Mutating an antibody Fv against a Streptomyces alpha/beta hydrolase family protein

Target sequence, possibly a single domain of the protein: MTAGLVGVVLWQNSYDMDEQRVSIRHGGHTLHGVLAVPRDGRQRHGLVVYVHGDGPVDATHDDGYKPMWETNARAGYASLSWDKPGVAGAPGNWLDQSMDDRADEAAAAIAWARARPDIDGDRIGLWGASQAGWVLP

Starting Fv, numbered sequentially along each chain: VH: EVQLLESGGGLVQPGGSLRLSCAASGFTFSYGLFSWVRQAPGKGLEWVSAIELISDKTYYADSVKGRFTISRDNSKNTLYLQMNSLRAEDTAVYYCAKELDTEPYLLFWGQGTLVTVSS VL: DIQMTQSPSSLSASVGDRVTITCRASQSVGDVLNWYQQKPGKAPKLLIYAADNLASGVPSRFSGSGSGTDFTLTISSLQPEDFATYYCQQNDNVPLTFGQGTKVEIK

This is the structural model for those sequences.
Amino acid sequence: MTAGLVGVVLWQNSYDMDEQRVSIRHGGHTLHGVLAVPRDGRQRHGLVVYVHGDGPVDATHDDGYKPMWETNARAGYASLSWDKPGVAGAPGNWLDQSMDDRADEAAAAIAWARARPDIDGDRIGLWGASQAGWVLP
Amino acid sequence: EVQLLESGGGLVQPGGSLRLSCAASGFTFSYGLFSWVRQAPGKGLEWVSAIELISDKTYYADSVKGRFTISRDNSKNTLYLQMNSLRAEDTAVYYCAKELDTEPYLLFWGQGTLVTVSS
Amino acid sequence: DIQMTQSPSSLSASVGDRVTITCRASQSVGDVLNWYQQKPGKAPKLLIYAADNLASGVPSRFSGSGSGTDFTLTISSLQPEDFATYYCQQNDNVPLTFGQGTKVEIK
């Protein structure tokens, strides 16, 4: 499972990307996320949206996603993920989410990203923490 | 040059009904929460209701649930609040307010419309 | 529901004073915490969004700090136009709740 890369991340204390906390409206609450943006001087970037596997996972998977995000940033792509419900202070409970609920969150995140001036809405892809990943368009 | 303008306030007896309107210009109804917020005379701000514009899901404060109904008409670019079974404690200035499309805060506010519920 | 508790409920200050207002949420709201200024007879005006971001057109004497449950609004040198009521508001989860307000009055 690609989510098992957390151990590799721990010896790399800084990353060649700009991380910002973001808040995404989804229904009656916000998704508490992190957007990592390339430091390549471009005004707009494609985006990879990271969808968590099982378990109580925060926006960075305890920083375990950051090596993959840095690789994407060096290729010119921004990366986005968010805390599961009930994790890191996010409202709700991830144990109560259906697959449809998780798909609805991803749809909200994609809609939010398309509204941003620094994201190329025509180049948004999904990545799944399980082996069932989504291919970039 | 986003503008919100509330109307429909007035004097009404307890148990009566009133419908507030919030005419919007300078943006389209596309994203975020669009809310009603009220302020009783000499009191603080109280969130009343919101509609989430992508999903059309509606939300209500416990104090108004079952009595108030929020709705919108996209063709008129207008938000509504139907207020039924009005009580004296509903007396307030009612504001409509819209959060910014990519940031969750109430940036745009109307001027308010006064609702007085009195015998 | 997330309750927002502001302190103090009122204060008296002189022009030039540093003013600090605190806001506590009953549970974490991350940084989705906003500050508004309201003058009598007017709609609220946004000052600070996302805990510490200054809204457009707001003077730099206003600043915000905090995350999670504890937040602070600071006015570094109070001006005559700053006498108003200030509200914090969590916009993280419905019901979107306001603090009870802090009235800043001239001494």

All structures and binding outcomes here are computed predictions, not experimental measurements.

Trial 1 makes heavy-chain E99Y/T102L in the starting design, the first reference. E99 forms a salt bridge with target R25, while T102 lies against target A115 and hydrogen-bonds through its backbone to target W112. The mutant is predicted to engage the target far less tightly than the reference and is dropped. It cannot be placed reliably on the target, so the lost charge pair is only a suspected cause.

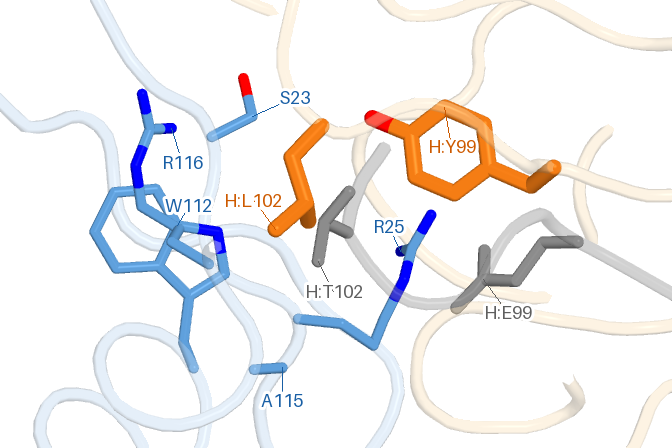
Heavy-chain E99Y/T102L near target R25, W112 and A115, with old side chains gray, new ones orange and target residues blue. Only one of the repeated predictions is pictured each time, with dashes for its possible hydrogen bonds; some don't hold up in repeat predictions, and the text doesn't count them.

Trial 2 makes light-chain N91G. The backbone of N91 hydrogen-bonds to target R25. The mutation tightens the predicted hold, and this design becomes the reference. G91 keeps the same bond, which suggests that the asparagine side chain is dispensable and that glycine lets the loop settle more comfortably.

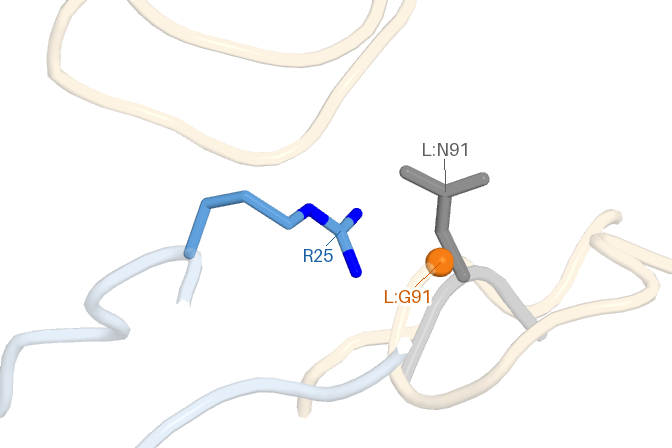
Light-chain N91G beside target R25.

Trial 3 makes heavy-chain E99T, replacing the salt-bridge partner of target R25. Predicted binding is greatly weakened relative to the reference, and E99 stays. No dependable pose emerges, but a short, neutral threonine presumably cannot stand in for a carboxylate that reaches the arginine.

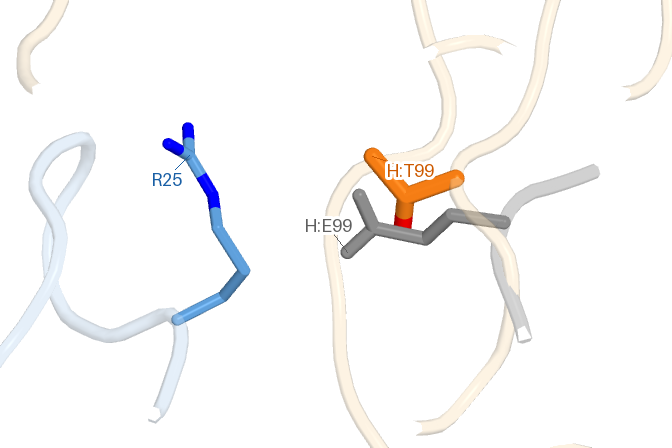
Heavy-chain E99T with target R25.

Trial 4 makes heavy-chain G32R/L33R. G32 grazes target R25, and L33 rests against it. With both arginines in place, the binder is expected to bind far worse, so the reference stands. The modelled complex is too uncertain to interpret, though added bulk and positive charge beside a target arginine are likely liabilities.

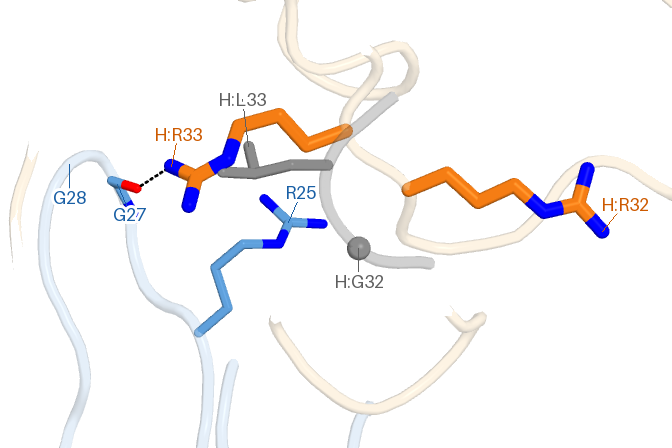
Heavy-chain G32R/L33R with target R25, G27 and G28.

Trial 5 makes light-chain G91L/D92G. G91 bonds through its backbone to target R25, while D92 pairs backbones with target T30 and also hydrogen-bonds to target T30 and H32. The pair weakens predicted affinity and is discarded. The backbone bonds survive, but those from the aspartate side chain vanish. That loss may be responsible, as may the bulk of leucine.

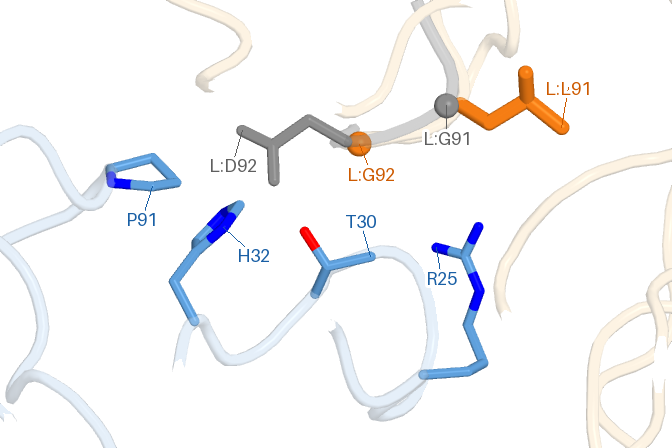
Light-chain G91L/D92G with target R25, T30 and H32.

Trial 6 makes heavy-chain Y31F/T102N. Y31 hydrogen-bonds to the backbone of target R25 and contacts target R25, A111 and W112. T102 has its backbone bond to target W112 and touches target A115 and R116. The mutant is predicted to engage about as tightly as the reference, which is retained. F31 keeps only the A111 contact, while N102 bonds to the backbones of target R25 and A108 and lies against R25 and W112. Heavy-chain E99, D101 and E103 also gain contacts, so the rearrangement seems to offset the losses.

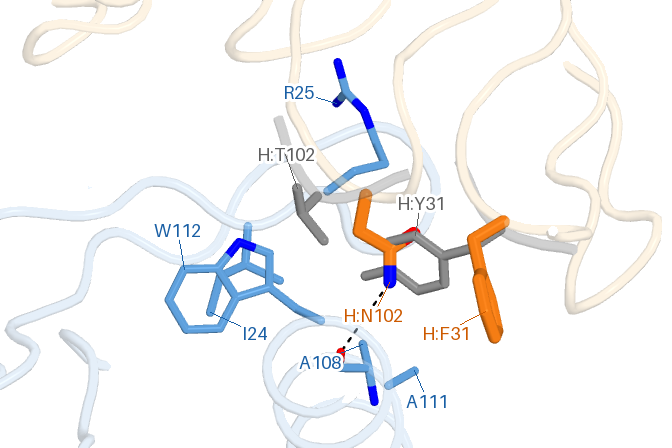
Heavy-chain Y31F/T102N near target R25, A108, A111 and W112, with the old binder overlaid on the new pose.

Trial 7 makes heavy-chain I54L/T102W. I54 only brushes target A111, and T102 meets target W112, A115 and R116. The modelled hold becomes tighter, and both mutations enter the reference. L54 sits against A108 and A111 on the target helix. W102 preserves the backbone bond and spreads across target W112, A115, R116 and P117. Better coverage of this largely nonpolar surface probably helps, though neither mutation can be credited separately.

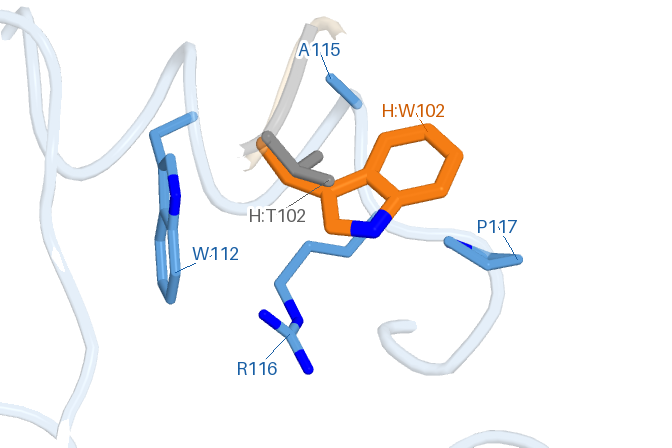
Heavy-chain T102W with target W112, A115, R116 and P117.

Trial 8 makes light-chain D31K, at a residue in marginal contact with target R21 and S23. Computed binding is essentially unchanged, and the reference keeps D31. The lysine finds no lasting partner, so this position is probably too peripheral for its charge to matter much.

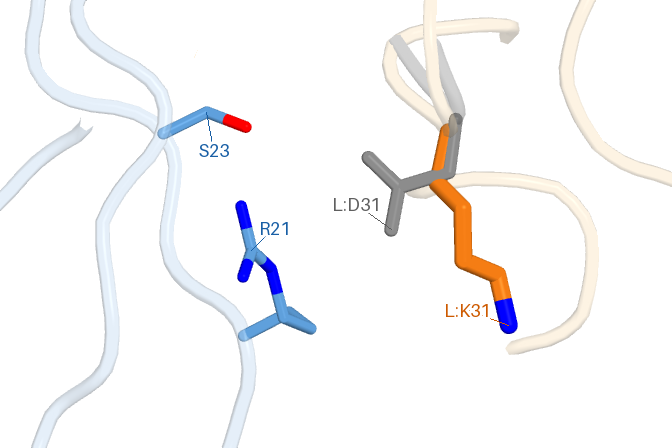
Light-chain D31K with target R21 and S23.

Trial 9 makes heavy-chain D101Y with light-chain V94I. D101 leans on target A115, and V94 both touches target G28 and shares a backbone hydrogen bond with it. With these in place, the binder is expected to bind worse than the reference, and neither is kept. I94 reproduces the valine's contacts, whereas Y101 hardly reaches A115. This points tentatively to the heavy-chain mutation.

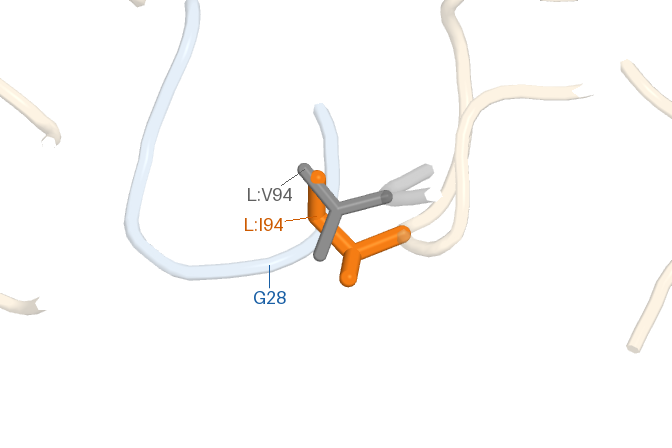
Light-chain V94I beside target G28.

Trial 10 makes heavy-chain G32T/L54R. G32 skims target R25, and L54 covers target A108 and A111. The pair sharply weakens predicted affinity and is rejected. Neither new residue holds a steady contact, and heavy-chain Y31 loses its grip on target R25 and A111, although heavy-chain W102 and E103 pick up interactions. Arginine probably suits the alanine patch poorly, and threonine may disturb its own loop.

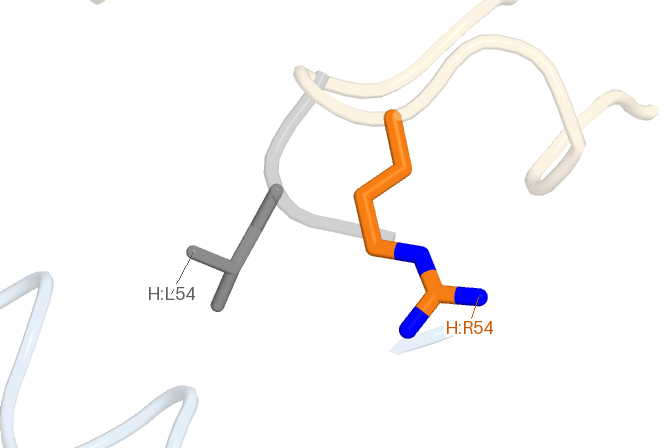
Heavy-chain L54R, with the old binder overlaid on the new pose and no target residue near enough to draw.

Trial 11 makes heavy-chain G32D with light-chain G91L. Both glycines border target R25, the first lightly and the second through a backbone bond. The mutant is predicted to engage far less tightly than the reference and is set aside. L91 keeps the bond, D32 forms no salt bridge, and heavy-chain Y31 loses its bond to the R25 backbone while gaining contact with target A115. Crowding at either former glycine could explain the shift.

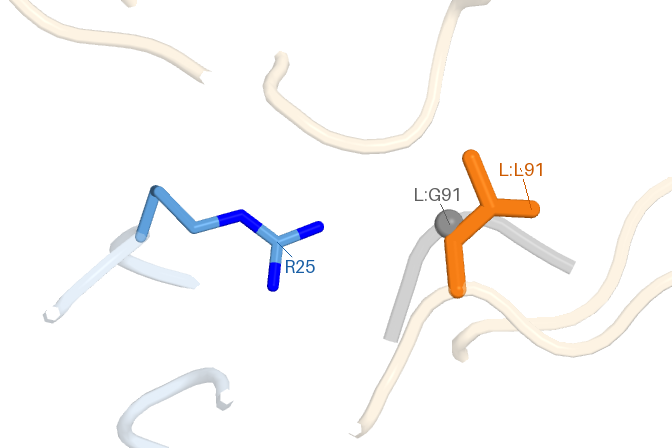
Light-chain G91L beside target R25.

Trial 12 makes heavy-chain Y31W/Y59R. Y31 contacts target R25, A111 and W112, and Y59 lies over target G27 and G28. They hydrogen-bond to the backbones of R25 and G28, respectively. The predicted hold loosens, so the reference is unchanged. W31 adds contact with target I24 but lacks the hydrogen bond, R59 scarcely meets the glycines, and heavy-chain E52 loses its bond to the target G27 backbone. Poorer recognition of this glycine loop is a plausible cause.

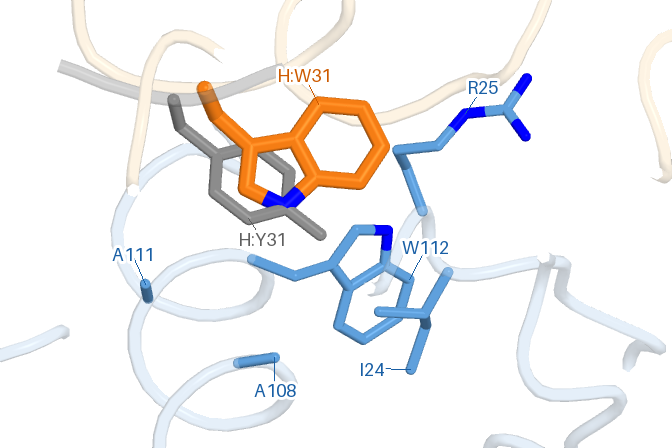
Heavy-chain Y31W with target I24, R25, A111 and W112.

Trial 13 makes heavy-chain Y31T/E52Y. Y31 bonds to the target R25 backbone and touches R25, A111 and W112, while E52 touches target G27 and bonds to its backbone. Computed binding improves, and this design becomes the reference. T31 contacts only A111, but Y52 now bonds to the R25 backbone and runs along target R25, H26 and G27. The new tyrosine appears to take over part of the old one's role, though the mutations are not tested apart.

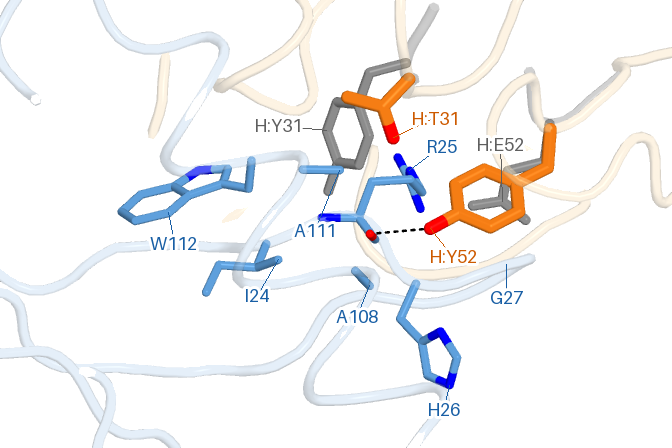
Heavy-chain Y31T/E52Y with target R25, H26, G27 and A111.

Trial 14 makes light-chain V32I/V94E. V32 lightly touches target S23, T30 and H32, and V94 rests on target G28, bonded backbone to backbone. The resulting binder is expected to bind worse than the reference, so both valines stay. I32 sits closer against S23 and T30 and E94 retains the G28 interactions, while heavy-chain E99 loses its packing against target R25. These modest changes do not clearly explain the result.

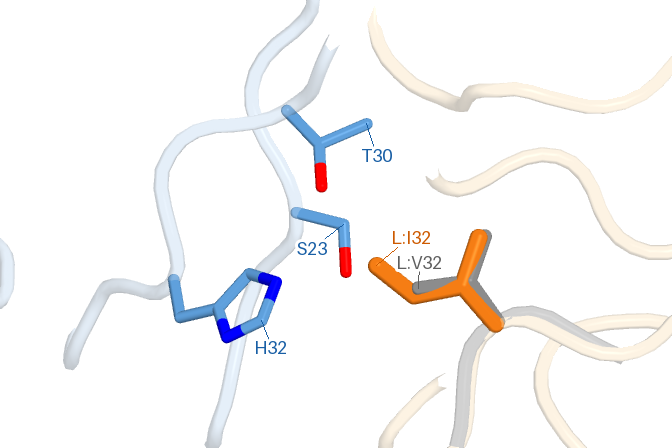
Light-chain V32I with target S23, T30 and H32.

Trial 15 makes heavy-chain G32L, at the glycine that just reaches target R25. The mutation weakens predicted affinity and is not adopted. L32 does press against R25, but heavy-chain E99, D101 and W102 lose packing against target R25, A115 and W112, respectively. The leucine seems to gain its contact by displacing the neighbouring CDR-H3 loop.

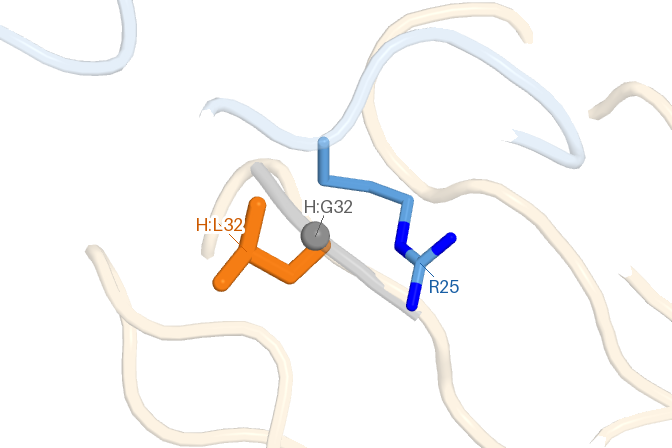
Heavy-chain G32L beside target R25.

The best design overall comes from trial 13 and carries heavy-chain Y31T/E52Y/I54L/T102W with light-chain N91G. It is predicted to bind far better than the start, with a confidently modelled interface.

Final sequence: VH: EVQLLESGGGLVQPGGSLRLSCAASGFTFSTGLFSWVRQAPGKGLEWVSAIYLLSDKTYYADSVKGRFTISRDNSKNTLYLQMNSLRAEDTAVYYCAKELDWEPYLLFWGQGTLVTVSS VL: DIQMTQSPSSLSASVGDRVTITCRASQSVGDVLNWYQQKPGKAPKLLIYAADNLASGVPSRFSGSGSGTDFTLTISSLQPEDFATYYCQQGDNVPLTFGQGTKVEIK

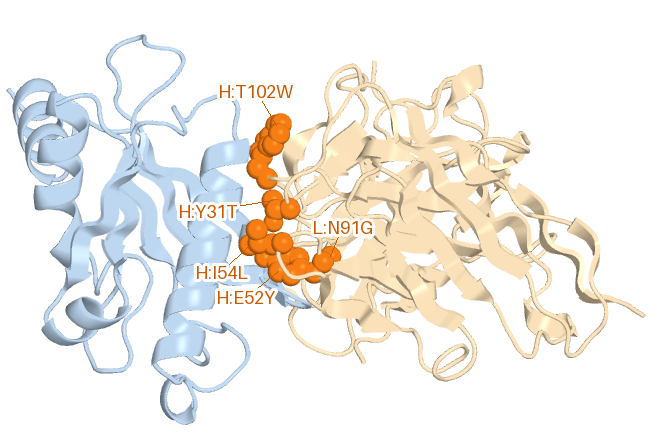
The final complex, with the target pale blue, the binder pale orange and side chains that differ from the start as orange spheres.

The predictions favor a binder organized around target R25, with a glutamate at heavy-chain 99 for the salt bridge, heavy-chain L33 alongside, and a glycine at light-chain 91 bonding through its backbone. Along target R25 to G28, they favor tyrosines at heavy-chain 52 and 59, which combine ring packing with hydrogen bonds to the target backbone. With Y52 present, a small threonine serves at heavy-chain 31. Light-chain V94 and D92 continue the hydrogen bonding across target G28, T30 and H32. The target helix and following loop, A108 to P117, appear to suit hydrophobic side chains, here leucine at heavy-chain 54 together with tryptophan at 102.

The clearest things to avoid are removing the heavy-chain E99 carboxylate and enlarging heavy-chain G32. On evidence from paired mutations only, the predictions also disfavor arginine at heavy-chain 33, 54 or 59, leucine at light-chain 91, and loss of the light-chain D92 side chain.